Nanobody substitutions at the helix-strand face of ribosomal protein bS6 (Chloroflexota)

The target is small ribosomal subunit protein bS6 from Chloroflexota, and the site is awkward because it mixes chemistries. One helix offers small alanines and hydroxyl residues flanked by acids. The neighboring strand offers a lysine, more hydroxyls and exposed backbone. A binder must bury greasy surface here while satisfying polar groups and avoiding extra negative charge beside the acids. All structures and binding effects described here were computed; none was measured in a laboratory.

Target sequence: MREYELTYIVRPDIDDEAVATVASRVEQTITANGGRVLKSTSWGKRRLAYPIRRYNEGTYILLRAEMADRAIREVERQLKLSEDVIRHLLVRVEEPEAAEAAVPPEPPAQPEAPAE
Starting nanobody, the first reference: QVQLQESGGGLVEAGGSLRLSCLGSGLTIGDYSMGWFRQAPGKEREFVASISQYGSFINYADSVKGRFTISRDNAKNTVYLQMSSLKPEDTAVYYCAGIDGGRWSVWGQGTQVTVSS

This is the structural model for those sequences.
Amino acid sequence: MREYELTYIVRPDIDDEAVATVASRVEQTITANGGRVLKSTSWGKRRLAYPIRRYNEGTYILLRAEMADRAIREVERQLKLSEDVIRHLLVRVEEPEAAEAAVPPEPPAQPEAPAE
Amino acid sequence: QVQLQESGGGLVEAGGSLRLSCLGSGLTIGDYSMGWFRQAPGKEREFVASISQYGSFINYADSVKGRFTISRDNAKNTVYLQMSSLKPEDTAVYYCAGIDGGRWSVWGQGTQVTVSS
């Protein structure tokens, strides 16, 4: 079982109620397949570097979790089939330095993030 | 039959505070992502706040950000909504709800909150 960072982007045209159900389903898929969610947070709606499925923006959700192969496969299957998730990226966390860098304030570089 | 019981509603002056509680009387709240909704007379029910099963993901409607705080205490089988800086437009029946089967399908009976100007 290894630690992973999952970033997924939700369609900008669904409301907060629906965003909560998407997040709940991702967490439930992880735990139902033997994983453990460590942290999940929304960075809110952000401009995309290029359109995805004709959307120019999306709601970014970051999730940190411990997962084995089964949970990884099921989460990726869910995200690929979801009508509400337009993109995802799963990255394995390199344990010593990633754990040290787990302080949450800096989002990943986003070329279109709005200036202050 | 009653799975969620809200309490803590009442009459409060604008600018005041209330704390709502949601007790899992017929279910274990720790197994669910939970939330609060509200409905004013003649209006559609609207989302207020949600908190994931383990408390790692919290979401608020824009109209309440910075004023309301959702929390959970799984040992007490309870979800809370701390409301502050209350406005007359916050007047509504507040419902506790849980996500089951990927949908908001578990609901309480509601508690009235009335904010007077």

Both chains are numbered sequentially from the first residue, not by an antibody scheme. In the starting model, F57 in CDR2 filled a pocket formed by target V19, A23, S40, T41, S42 and I61. W104 in CDR3 lay on target E17 and hydrogen-bonded to its backbone. In CDR1, S33 hydrogen-bonded to target S24.

1. S50Y, S52D and F57H were made together in CDR2. The variant is predicted to destabilize the complex strongly, so the reference stayed. S50 and S52 had only loose contact with target A20 and E27, whereas F57 filled the main pocket. The model gave no reliable placement for the new side chains. Histidine is more polar than phenylalanine, which probably suits that pocket less well, but the three effects cannot be separated.

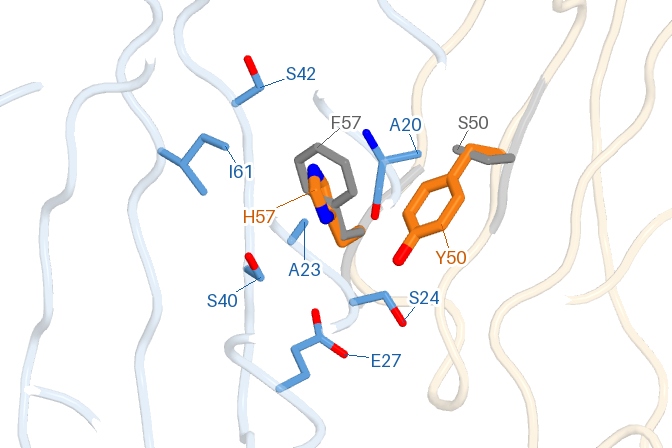
S50Y and F57H near target A20, S40, S42 and I61, with the variant laid onto the earlier pose; the old side chains are gray, the new ones orange and the target's residues blue. Only one of the repeated predictions is pictured each time, with dashes for its possible hydrogen bonds; the text goes by what most predictions agree on, which may be fewer bonds.

2. D31N and S33H in CDR1 were combined with Y54S in CDR2. This variant is predicted to bind better than the start, and it became the reference. H33 gave up the hydrogen bond to target S24 but packed against A20 and S24. Y54 had rested on target T31; S54 instead hydrogen-bonded to E27 through its own backbone and touched V37. N31 came only loosely near Q28. Removing the acid at 31 may also have eased repulsion from the target's acids, though no substitution was tested alone.

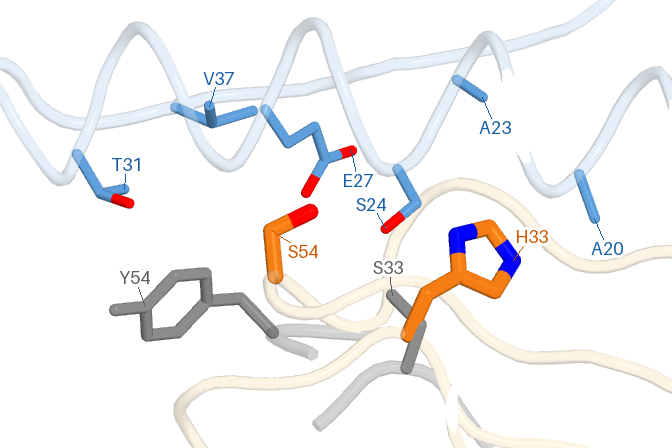
S33H and Y54S beside target A20, S24, E27, T31 and V37.

3. Q53N in CDR2 was paired with G102N in CDR3. The pair is predicted to bind worse, and the reference was kept. Q53 had been loosely placed near target S24, E27 and Q28; the shorter N53 sat loosely by E27 and T31. N102 gained a hydrogen bond to target R25, where G102 had only brushed T21. That new bond evidently did not compensate in the model, and the contacts do not show why.

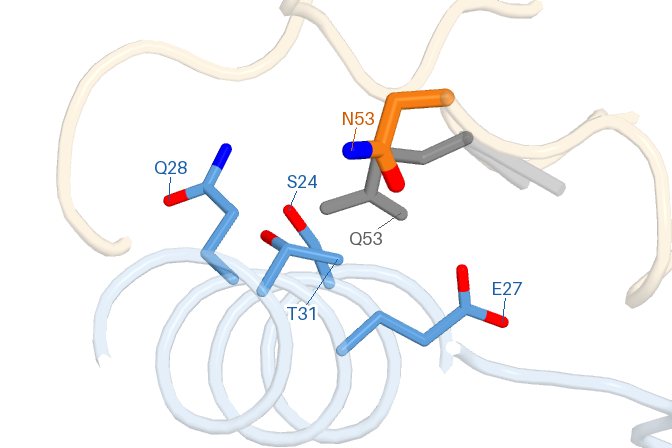
Q53N near target S24, E27, Q28 and T31.

4. N31I and H33S in CDR1 were joined by W104F in CDR3. The variant is predicted to stabilize the complex, and it replaced the reference. S33 returned to hydrogen-bonding with target S24, and I31 made no steady contact. F104 lost the tryptophan's hydrogen bond to the backbone of target E17, but still packed on E17 and A20 and added T21. An aromatic ring without a polar group appears sufficient here, although the gain cannot be assigned to any one substitution.

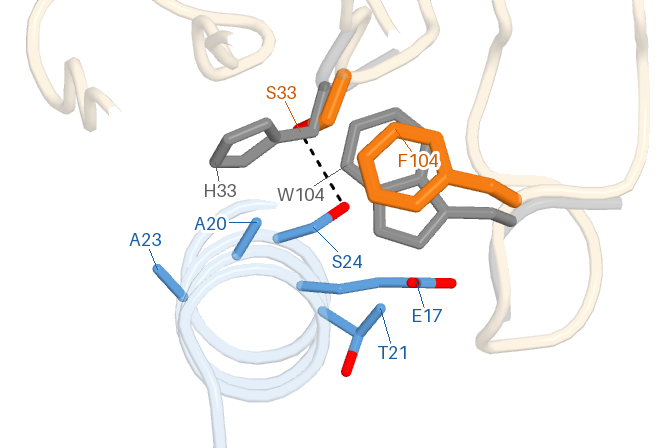
H33S and W104F near target E17, A20, T21 and S24.

5. S50Y, S52V and S56M all fell in CDR2. Together they are predicted to destabilize the complex severely, leaving the reference unchanged. Y50 did pack on target A20, but V52 replaced a hydrogen bond to E27 with packing on A23 and E27. M56 packed on L38 and K39, losing the serine side chain's bond to the backbone of S40. Bonds from F57 to S40 and from N59 to D16 also disappeared. The likely cost was polar pairing exchanged for greasy contact.

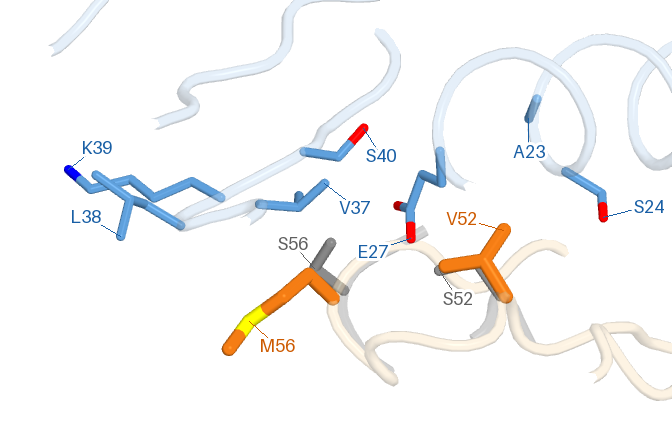
S52V and S56M near target A23, E27, L38, K39 and S40.

6. Q53K and F57I were introduced together in CDR2. The outcome is a large predicted loss of binding, and the reference stood. In the reference, Q53 hydrogen-bonded to target S24, including its backbone, while F57 filled the pocket and shared a backbone-to-backbone bond with S40. Neither new side chain had a dependable modelled position. Isoleucine is greasy but lacks the aromatic ring, a plausible though unisolated reason.

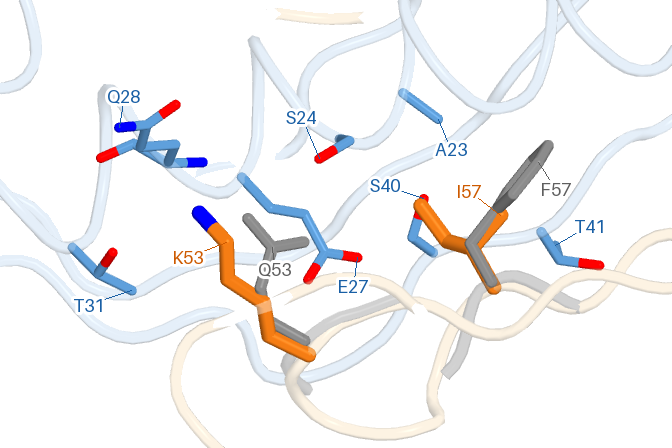
Q53K and F57I near target S24, E27, S40 and T41, with the variant laid onto the earlier pose.

7. S52D and S56Y in CDR2 were tested with F104I in CDR3. This variant is predicted to bind far worse; the reference did not change. S52 had bonded to target E27, S56 had packed on K39 and bonded to the backbone of S40, and F104 had covered E17, A20 and T21. No trustworthy new contacts were modelled. An aspartate at 52 would place negative charge near E27, which may have contributed.

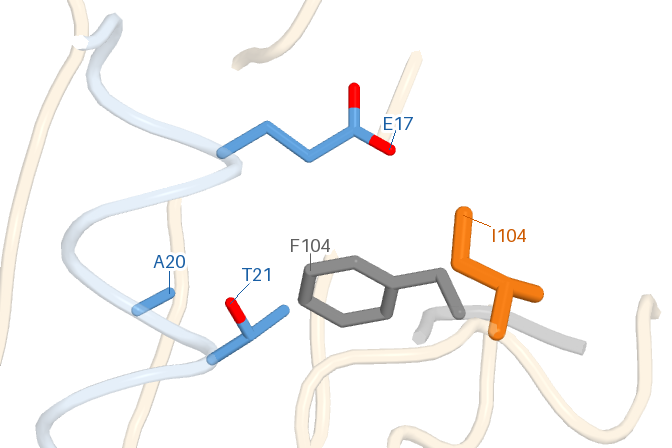
F104I near target E17, A20 and T21, with the variant laid onto the earlier pose.

8. S33H in CDR1 was combined with N59Q in CDR2. The pair is predicted to bind better and became the reference. H33 again packed on target A20 and S24 in place of the serine's hydrogen bond. Q59 kept the side-chain bond to the backbone of target D16 and also packed on V19 and A20. Glutamine's extra length plausibly allows both. F104 and I99 each lost contact with T21, so the gain was not uniform, and the two substitutions were not separated.

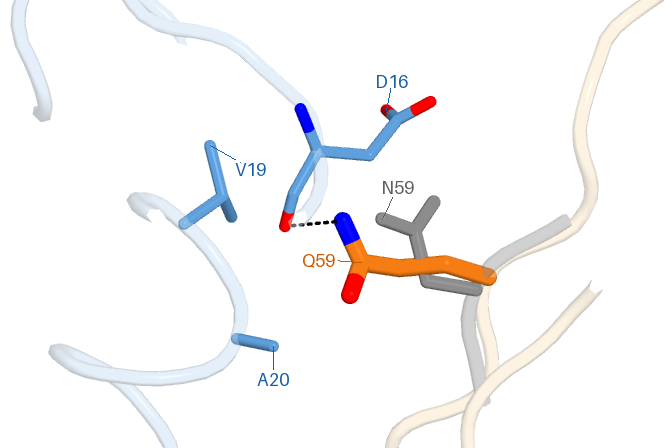
N59Q beside target D16, V19 and A20.

9. H33F in CDR1 was joined by I99L and F104I in CDR3. The trio is predicted to destabilize the complex by a wide margin, so the reference remained. F33 shifted to target A23, S24 and E27, while L99 and I104 kept only slight contact with the helix. Q59 gained a bond to D16, yet S52 lost its bond to E27 and Q53 lost those to S24. The weaker CDR3 packing is one likely cause.

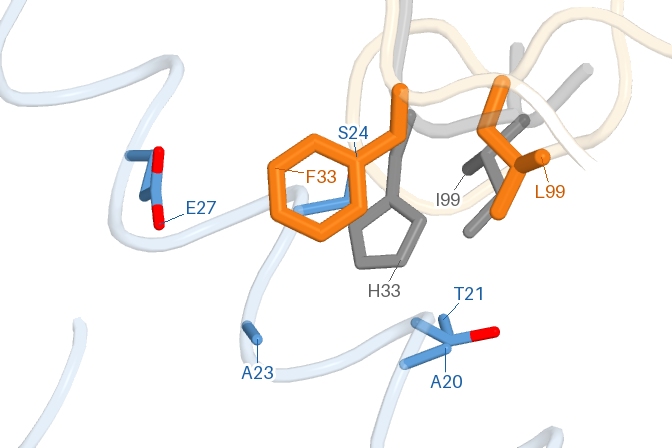
H33F and I99L near target A20, T21, A23, S24 and E27.

10. H33P in CDR1 accompanied S54L and Q59N in CDR2. The variant is predicted to bind much worse, and the reference was retained. P33 kept packing on target S24 but not A20. L54 kept its backbone bond to E27 but lost the serine side chain's bond. N59 only grazed D16, and Q53 no longer bonded to S24. New S56 contacts with E27, V37 and S40 did not offset this in the model; lost polar pairing is the likeliest explanation.

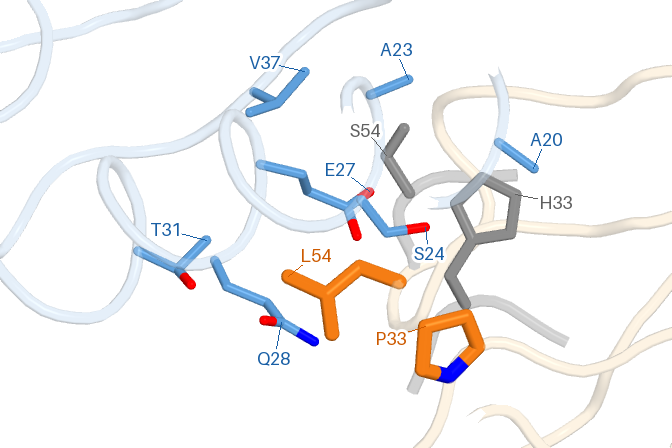
H33P and S54L near target A20, S24, E27, T31 and V37.

11. S54L in CDR2 was made with F104W in CDR3. Together they are predicted to weaken binding greatly, and the reference held. W104 kept its packing on target E17 and A20 and regained the bond to the backbone of E17. L54, however, lost both bonds to E27 and only grazed V37. Leucine cannot replace the serine hydroxyl, so position 54 is the more likely source of the loss, though the pair was not split.

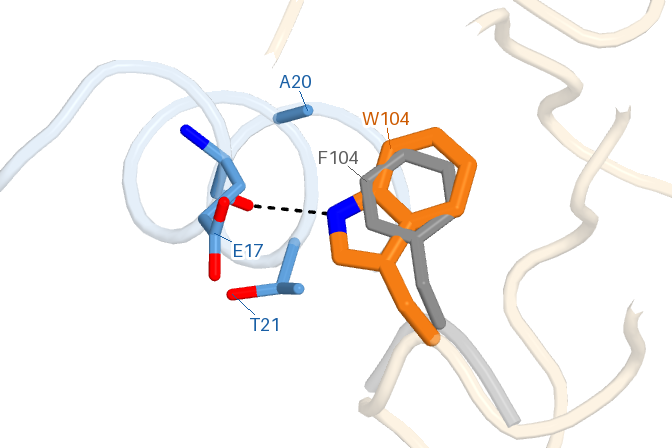
F104W near target E17, A20 and T21, with the old binder laid onto the new pose.

12. Q53H and Q59F in CDR2 were combined with I99N in CDR3. The combination is predicted to destabilize the complex strongly; the reference was not replaced. N99 gained hydrogen bonds to target T21 and S24. H53 moved to E27 and T31, giving up the glutamine's bonds to S24, and F59 packed on D16 and V19 without the bond to D16's backbone. S54 also lost its bonds to E27. Phenylalanine cannot make the side-chain hydrogen bond that glutamine did at 59.

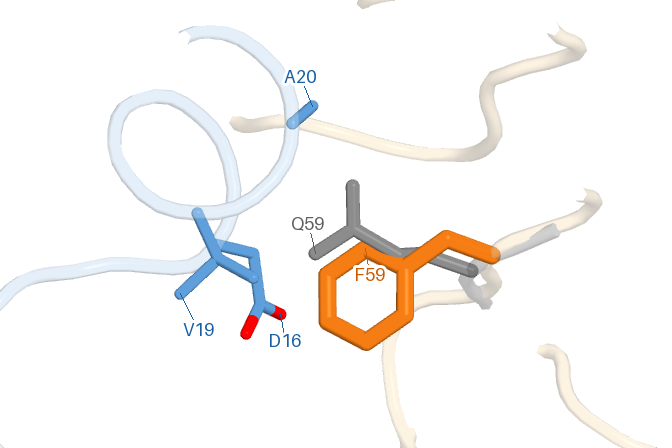
Q59F near target D16, V19 and A20.

13. S50K, S52T and S56D were placed together in CDR2. A large predicted loss of binding followed, with no change of reference. S50 sat loosely by target A20, S52 bonded to E27, and S56 packed on K39 and S40 while bonding to the backbone of S40. The new side chains could not be placed reliably. An acid at 56 might have been expected to suit K39, so the contacts leave this result unexplained.

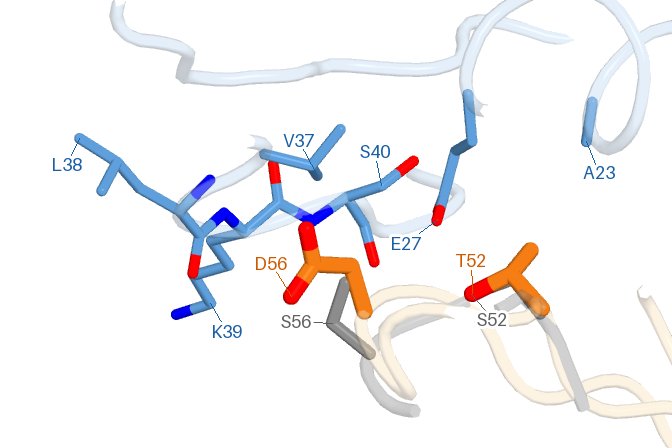
S52T and S56D near target E27, K39 and S40, with the variant laid onto the earlier pose.

14. S54P in CDR2 was tested with R103Y and F104Y in CDR3. The variant is predicted to bind far worse, and the reference carried on. S54 had bonded to target E27 through both backbone and side chain, R103 had only brushed T21, and F104 had packed on E17 and A20. The modelled pose was too uncertain to show replacements. Proline has no hydroxyl to restore the side-chain bond, which may be part of the cause.

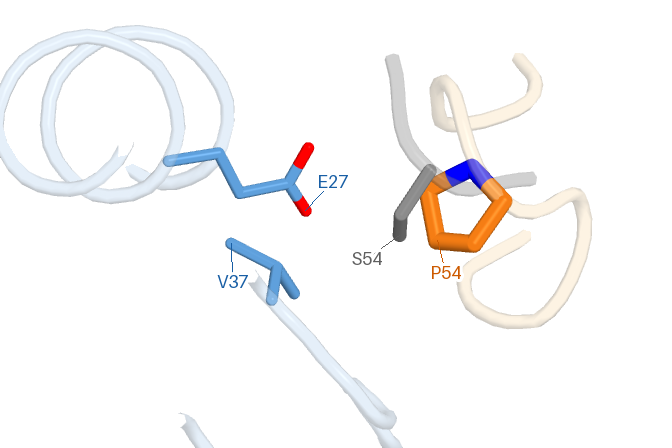
S54P near target E27 and V37.

15. H33D in CDR1 was paired with F57Y in CDR2. The pair is predicted to destabilize the complex heavily, so the reference was unaltered. H33 had packed on target A20 and S24, and F57 had filled its pocket and bonded to S40 through the backbone. No dependable contacts emerged for either replacement. D33 adds negative charge to a face already rich in acids, a possible reason, but F57Y may matter equally.

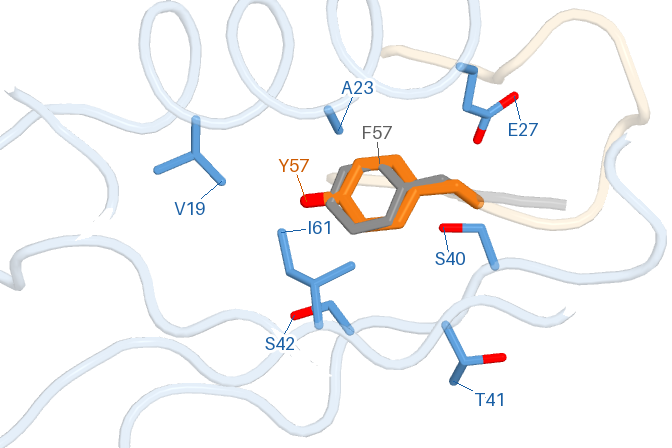
F57Y near target V19, A23, S40, T41, S42 and I61.

16. Q53T, S56W and Q59R were combined in CDR2. They are predicted to bind far worse together, and the reference was kept. Q53 had bonded to target S24, S56 to the backbone of S40, and Q59 to the backbone of D16 while packing on V19 and A20. The model offered no reliable new arrangement. Tryptophan's bulk at a serine position may be hard to fit, but the result cannot be traced to one residue.

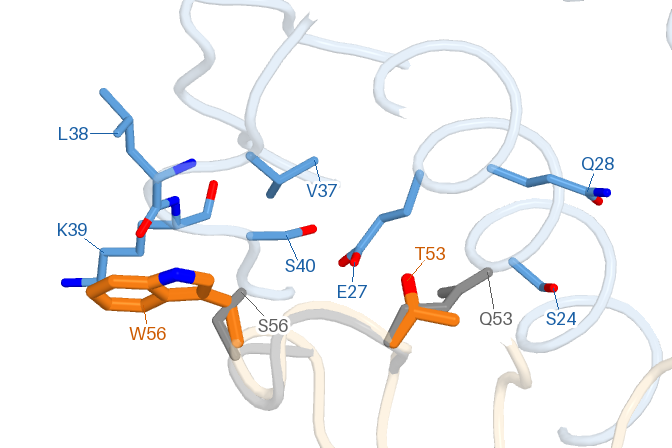
Q53T and S56W near target S24, E27, K39 and S40, with the variant laid onto the earlier pose.

The best design overall is the variant from paragraph 8. It carries D31I, S33H, Y54S, N59Q and W104F relative to the start, is predicted to bind far better, and has a confidently modelled interface.

Final sequence: QVQLQESGGGLVEAGGSLRLSCLGSGLTIGIYHMGWFRQAPGKEREFVASISQSGSFIQYADSVKGRFTISRDNAKNTVYLQMSSLKPEDTAVYYCAGIDGGRFSVWGQGTQVTVSS

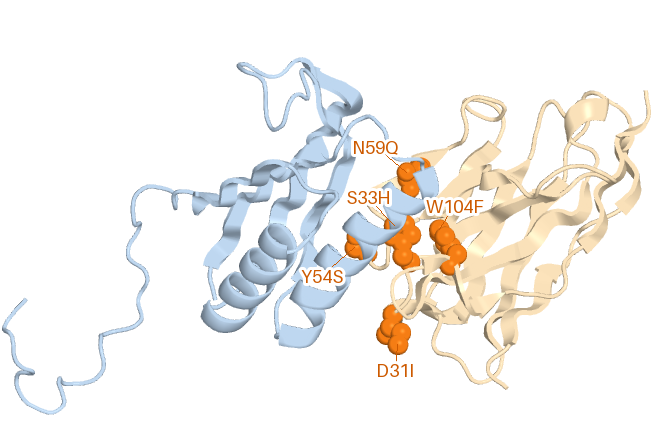
The whole final complex, with the target pale blue, the binder pale orange and the side chains that differ from the start shown as orange spheres.

For this target, the predictions favor an aromatic anchor at binder position 57, set among target V19, A23, S40, T41, S42 and I61. Phenylalanine was kept there, while histidine, isoleucine and tyrosine appeared only in losing combinations. Position 104 also seems to want an aromatic ring over E17 and A20. Phenylalanine is in the best design, tryptophan remains plausible, and isoleucine fared poorly in company.

Around these anchors, the predictions favor modest polar side chains: serine at 52 and 54 for E27, serine at 56 for the backbone of S40, and glutamine at 53 and 59 for S24 and the backbone of D16. Isoleucine at 99 supplies greasy contact with A20 and S24. Position 33 is less settled, since both histidine and serine appeared in improved variants. Isoleucine at 31 made no steady contact when introduced, so its value is unclear.

What to avoid, as far as grouped substitutions can show, is leucine or proline at 54, bulky or greasy replacements for the CDR2 serines, and added acids near E27. New hydrogen bonds alone are a poor guide: several losing variants gained them while losing established contacts elsewhere.